Side-chain changes in a nanobody designed against a Mycolicibacterium terminase

A tryptophan set among acidic residues on a helix marks the site considered here on the target, a terminase from Mycolicibacterium. The binder is a 122-residue nanobody. All structures and effects on binding come from computation, not experiment.

Target sequence (possibly one domain of the protein): MNEVTIAKPPEPPAELRADGPGRRLWDSVVGVYRLRPDELRILEDACWTAEEIEYWRTEADECRRAGHGERIVRGSTGQRKLNPVLVRADKAAVEARQNRVALAGMLTKLGLPDIDEPAGETADSDSTQVAQSA

Starting nanobody: QVQLAESGGGLVQAGGSLRLSCAASGRTFSIIRMGWFRQAPGKERDFVAGINLRINRTYYADSVKGRFTITRDNYKNTLYLQMDSLKPEDTAVYYCKGRVSDDSGTLTDYVWGQGTLVTVSS

Folding the sequences together gives this model.
């Protein structure tokens, strides 16, 4: 038995819902890495950012579905305007993207890979990092 | 800085209702999450209910779902906890907690209020 497997992992913040992306991120990190208390505070914020990413992605998808591909609609006076539900979809997509960037920054501060990229996708056979540290 | 002040605690009979307030002051525009925690005598502080202000989503501990409701008044910078169907096990000091975002990207500590006592008698 490995000593790491005996150590009790830190409990997630109780306010993170059990079936959400924040709890999944927490569990995936603390199941592999041992974090200091200050690093756990960064992880908590990252988990909330994961919740926000899911919220904005869902909002964007729902708005796109509701817009039915009609980019231009008529307002109450007959004027042509951008479909407001697709404007909301675009804003939600921007929020989701900005939160993904913020999340990646938090994971970088922790020395963790971006959760949206497979491990080793950008650093697979590249030995430059090893030569640099030697 | 941000300061939090709880009020509304008191003595209430089982089955009764009570509304707690958490008034925020200072740089209140920088608060990104708020919540309620409680600590019964001799026990650890437990999560009760919270809100993520960036997406206006509320969260509740299982023990209070259906009985407690978070609301807020942005004009007054106040978070409320409506507590219905109170039970003796709800007896605790209730604390308001806030998470503050630093615009420079620096993580901040949590901010806590001083607490308000709720006693539920049988």
């Amino acid at each position: 038995m490995n000593e790491v497997t005996i150590a009790k992992p830190p409990e997630p913040p109780a306010e993170l819902r059990a079936d959400g992306p924040g709890r999944r991120l927490w569990d995936s990190v603390v199941g592999v890495y041992r974090l200091r208390p200050d690093e756990l505070r960064i992880l908590e914020d990252a988990c909330w950012t994961a919740e926000e990413i899911e919220y904005w992605r869902t909002e964007a998808d729902e708005c796109r579905r509701a817009g039915h591909g009609e980019r231009i609609v008529r307002g109450s006076t007959g004027q042509r305007k951008l479909n407001p539900v697709l404007v909301r979809a675009d804003k939600a997509a921007v929020e989701a993207r900005q939160n993904r960037v913020a999340l990646a920054g938090m994971l970088t501060k922790l020395g963790l890979p971006d959760i949206d990229e497979p491990a080793g996708e950008t650093a697979d056979s590249d030995s430059t990092q090893v030569a640099q540290s030697a | 800085q941000v300061q939090l002040a709880e009020s509304g605690g008191g003595l209430v009979q089982a089955g009764g209702s009570l509304r707690l307030s958490c008034a925020a002051s200072g740089r209140t525009f920088s608060i990104i999450r708020m919540g309620w925690f409680r600590q019964a005598p001799g026990k650890e502080r437990d999560f009760v209910a919270g809100i993520n202000l960036r997406i206006n989503r509320t969260y509740y501990a299982d023990s209070v779902k259906g009985r407690f409701t978070i609301t807020r008044d942005n004009y007054k910078n106040t978070l409320y906890l409506q507590m219905d169907s109170l039970k003796p096990e709800d007896t605790a000091v209730y604390y308001c907690k806030g998470r503050v975002s630093d615009d420079s990207g620096t993580l901040t500590d949590y901010v806590w209020g001083q607490g308000t006592l709720v006693t539920v008698s049988s």

Numbering is sequential along each chain, with no antibody scheme. Each design changes the parent sequence, meaning the best-ranked nanobody so far, and is compared with it.

I32L+R99Y ranks far worse than the starting sequence. In CDR3, R99 forms a salt bridge with target D45, whereas Y99 hydrogen-bonds to target E15. Position 32 in CDR1 has no stable contact before or after. New backbone hydrogen bonds, from binder L107 to target D45 and from binder T108 to target R41, apparently do not compensate.

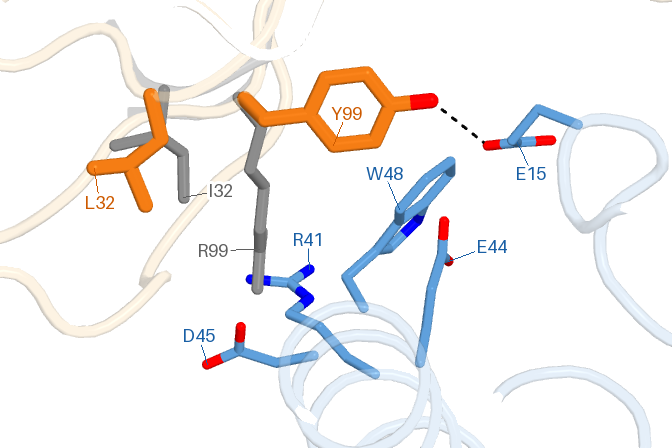
I32L+R99Y, with old side chains in gray, new ones in orange, and target residues including E15 and D45 in blue. Throughout, dashed lines are the polar contacts of just the one model drawn; the text follows the consensus of the predictions, so the two can differ.

With N52T+I55L, predicted affinity falls sharply. In the parent's CDR2, N52 hydrogen-bonds to target E52, and I55 rests against target E52, Y55 and W56. The variant cannot be placed reliably, so its contacts are unknown, but threonine's shorter reach or leucine's different branching may spoil the fit.

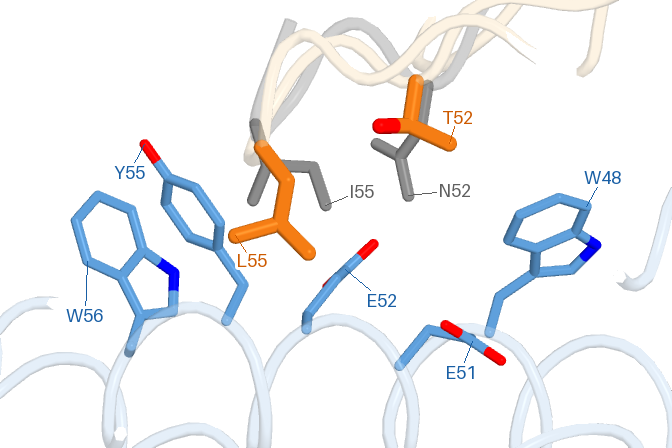
N52T+I55L overlaid on the parent pose, with target E52, Y55 and W56.

R33Y+N52D is predicted to be severely damaging. R33 in CDR1 pairs with target D45 and lies against target W48. Tyrosine removes its charge, while aspartate puts a negative charge where binder N52 meets target E52. Both plausibly suit this acidic surface poorly, and no dependable complex emerges.

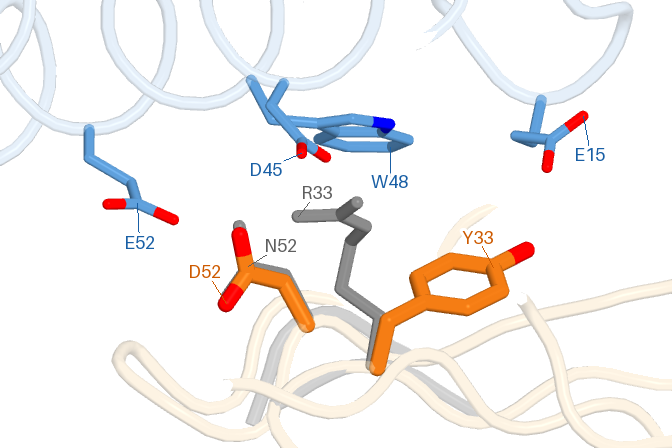
R33Y+N52D overlaid on the parent pose, with target D45, W48 and E52.

R57F+Y59W underperforms badly in silico. In CDR2, R57 touches target Y55 and sits near the like-charged target R17, while Y59 leans on target W48. Any relief of repulsion may be outweighed by the bulk of the new rings, although the variant's geometry is too uncertain to tell.

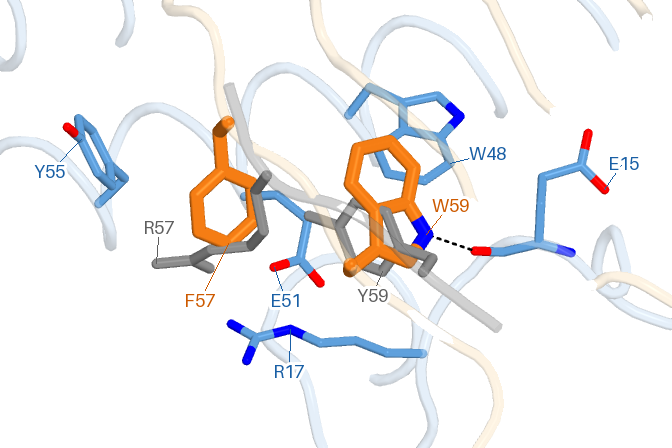
R57F+Y59W with target R17, W48 and Y55.

The R33I+R54K design is predicted to bind much more weakly. Isoleucine cannot reproduce the salt bridge from binder R33 to target D45. In CDR2, R54 both lies against target E52 and pairs with its charge; lysine stays positive but lacks arginine's flat guanidinium group. No reliable arrangement is found, and either change could be responsible.

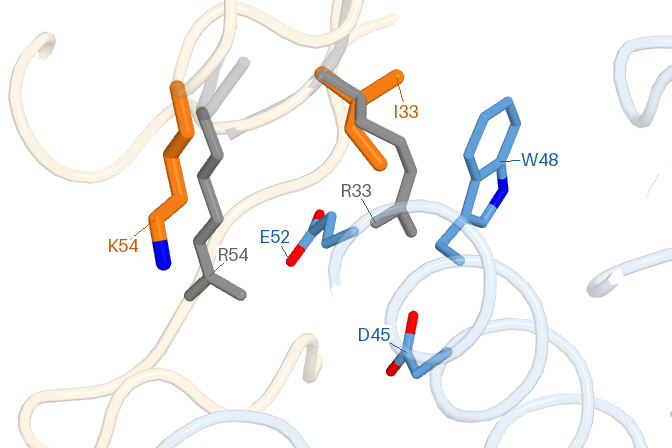
R33I+R54K overlaid on the parent pose, with target D45, W48 and E52.

R54G alone ranks far below the parent sequence. Glycine deletes the side chain that engages target E52, and the nanobody's placement becomes uncertain. The lost salt bridge is a likely cause, perhaps together with a more flexible loop.

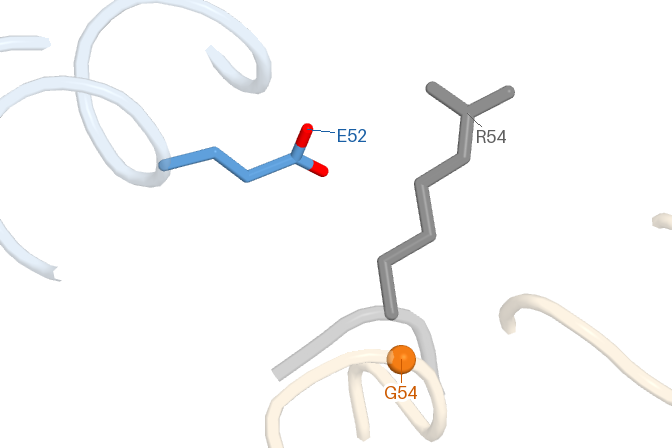
R54G overlaid on the parent pose, with target E52.

For R54E+Y110R, predicted affinity drops steeply. Glutamate would face the like charge of target E52. In CDR3, Y110 lies against target R41 and E44 and hydrogen-bonds to the latter, so arginine there might be repelled by target R41. The model gives no trustworthy structure in which to check either idea.

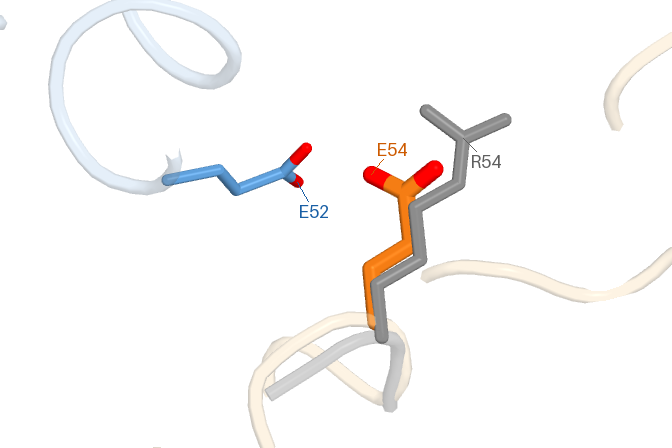
R54E overlaid on the parent pose, with target E52.

R33K+R54Y ranks much worse. Lysine keeps the charge that binder R33 offers target D45, but tyrosine cannot form the salt bridge to target E52. The binding mode is unresolved, and the two effects cannot be separated.

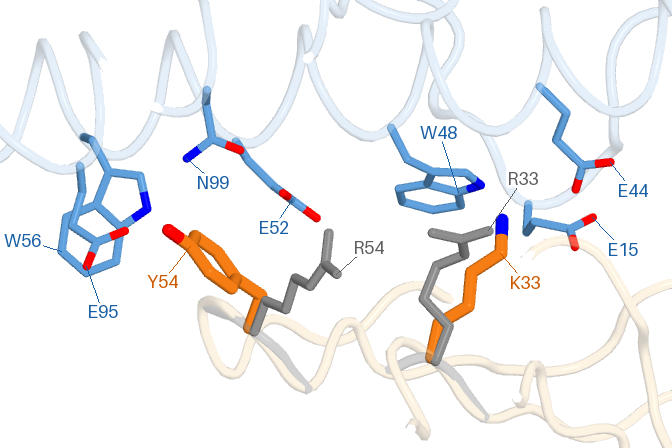
R33K+R54Y overlaid on the parent pose, with target residues including W48, E52 and W56.

R57K+R99K is predicted to be highly damaging. Both charges survive, yet the contacts of binder R57 with target Y55 and of binder R99 with target D45 give way to an ill-defined complex. Charge alone therefore seems insufficient at one or both positions.

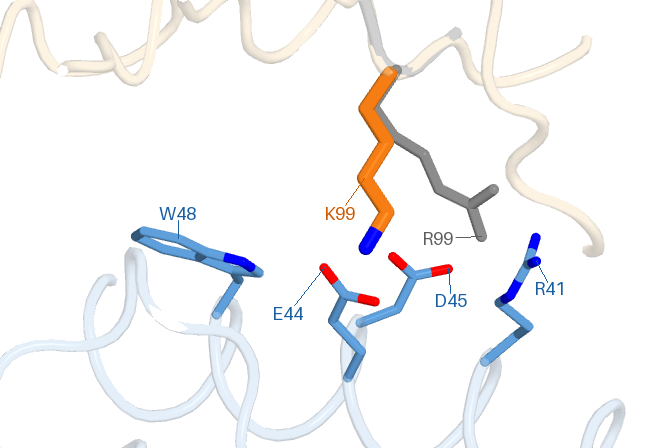
R99K overlaid on the parent pose, with target R41, E44, D45 and W48.

R54H underperforms the parent sequence in silico by a wide margin. Histidine is shorter than arginine and mostly neutral, so it probably cannot sustain the pairing with target E52. No convincing placement is obtained.

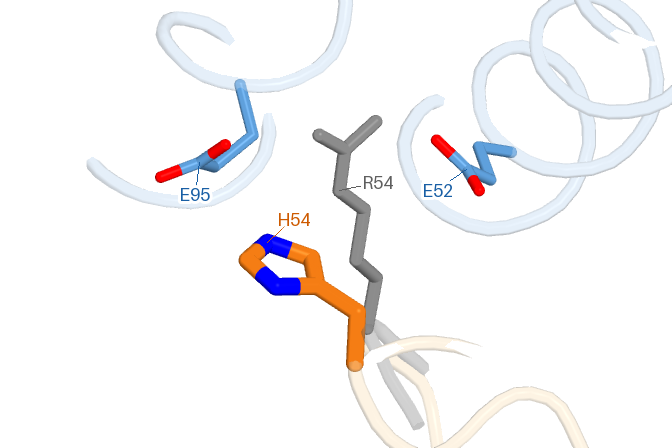
R54H overlaid on the parent pose, with target E52 and E95.

With R99H+L107F, predicted affinity rises. H99 trades the salt bridge with target D45 for a hydrogen bond to target E15. Further along CDR3, L107 touches only target D45, whereas the larger F107 spreads across target R41, E44 and D45. Framework residue F37 gains contact with target E15, and binder Y110 no longer rests on target R41. Because Y99 also bonds to target E15 in a much poorer design, that bond alone is unlikely to explain the gain; histidine's smaller size or phenylalanine's wider coverage may matter. Both changes enter the parent sequence.

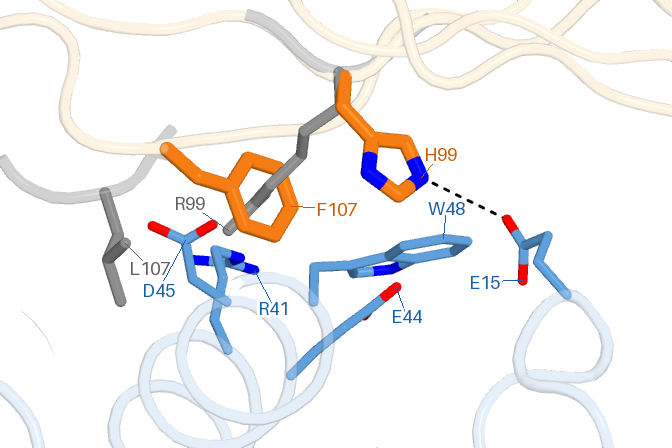
R99H+L107F, with the old binder overlaid on the new pose, beside target E15, R41, E44 and D45.

R54I+Y110F ranks far worse than this new parent. There, binder R54 forms salt bridges with target D45 and E52, which isoleucine cannot make. Phenylalanine lacks the hydroxyl with which binder Y110 can bond to target E44. Either polar loss could explain why the variant finds no clear position.

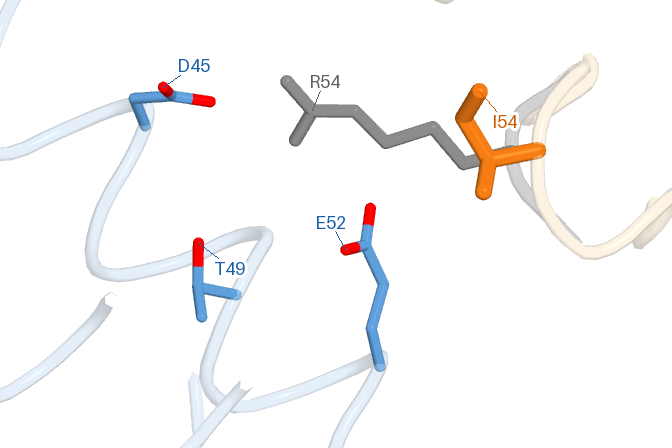
R54I overlaid on the parent pose, with target D45, T49 and E52.

R33K+F107V is predicted to bind far more weakly. Lysine may not match arginine's combined contact with target D45 and W48, and valine offers less surface than phenylalanine to target R41, E44 and D45. The modelled complex is too doubtful to distinguish these explanations.

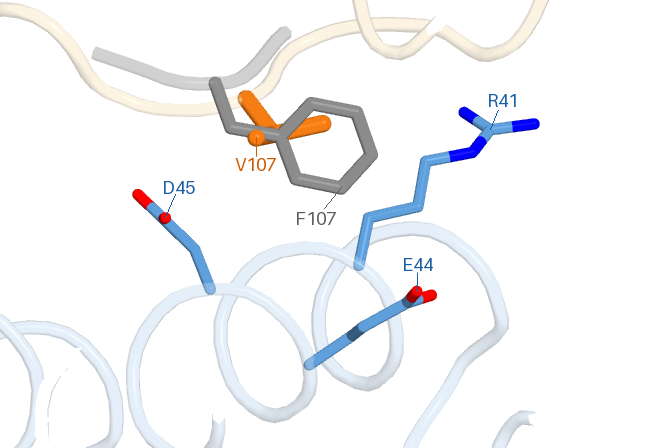
F107V with target R41, E44 and D45.

Y59M+D109N outperforms the parent sequence in silico. Binder Y59 touches target E15 and W48, and the flexible M59 retains only the tryptophan contact. In CDR3, D109 pairs with target R41 in the starting design but only grazes it in the parent, as does N109. Binder R57 gains a salt bridge with target E51, which may contribute, though neither change can be credited separately. Both are carried forward.

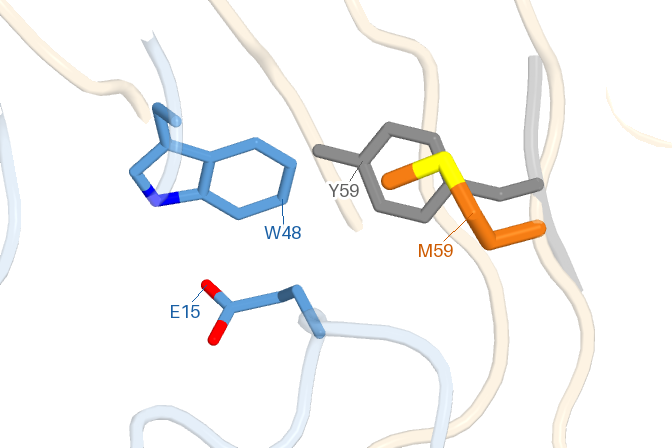
Y59M with target E15 and W48.

R54E on its own is predicted to be strongly damaging. It replaces the salt bridge to target E52 with a likely repulsion between carboxylates, and the complex is no longer well defined.

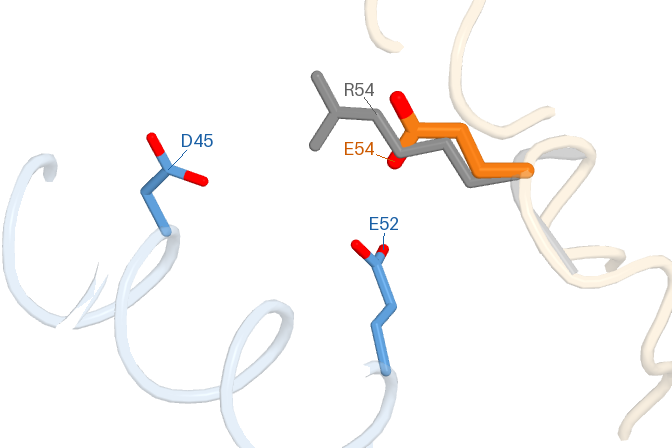
R54E overlaid on the parent pose, with target D45 and E52.

The F107P design is predicted to bind more tightly. In the parent, F107 lies against target R41 and D45 and makes a backbone hydrogen bond to the latter. P107 instead sits against target R41 and I42. Proline has no backbone NH to donate, but its ring may hold CDR3 in a shape that suits the helix, which suggests that bulk is not essential here. The change is kept.

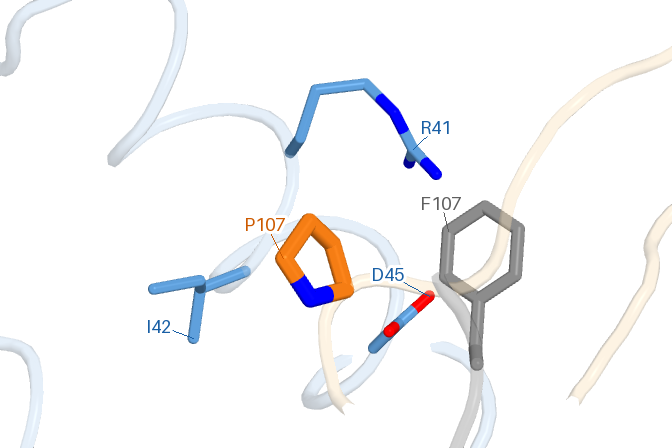
F107P, with the old binder overlaid on the new pose, beside target R41, I42 and D45.

The best design overall carries Y59M+R99H+L107P+D109N and ranks far better than the starting nanobody.

Final sequence: QVQLAESGGGLVQAGGSLRLSCAASGRTFSIIRMGWFRQAPGKERDFVAGINLRINRTMYADSVKGRFTITRDNYKNTLYLQMDSLKPEDTAVYYCKGHVSDDSGTPTNYVWGQGTLVTVSS

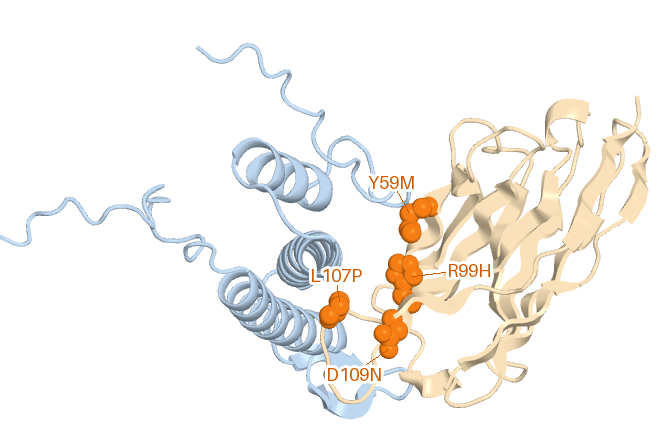
The whole final complex, with the target in pale blue, the binder in pale orange, and side chains that differ from the start as orange spheres.

The predictions favor a binder that meets this acidic helical surface with positive charges and hydrogen-bond donors. In the final model, binder R33 and R54 form salt bridges with target E52, and binder N52 hydrogen-bonds to it. Binder R57 pairs with target E51. The case for arginine is clearest at position 54, where glycine, histidine and glutamate each rank far worse as single changes. Support for binder R33, N52, I55, R57 and Y110 comes only from paired changes and modelled contacts.

Around these charges, the favored design covers target W48 with binder R33, M59 and H99, and sets the hydrophobic binder I55 against target Y55 and W56. Target E15, in a loop, meets the rings of binder F37 and F47, the charge of binder K97 and a hydrogen bond from binder H99. In CDR3, the predictions prefer proline at position 107 among hydroxyl-bearing neighbors: binder T106, T108 and Y110 together hydrogen-bond to target R41, E44 and D45. They argue against acidic residues facing target E52, against replacing binder R54, and against assuming that lysine can stand in for an interface arginine.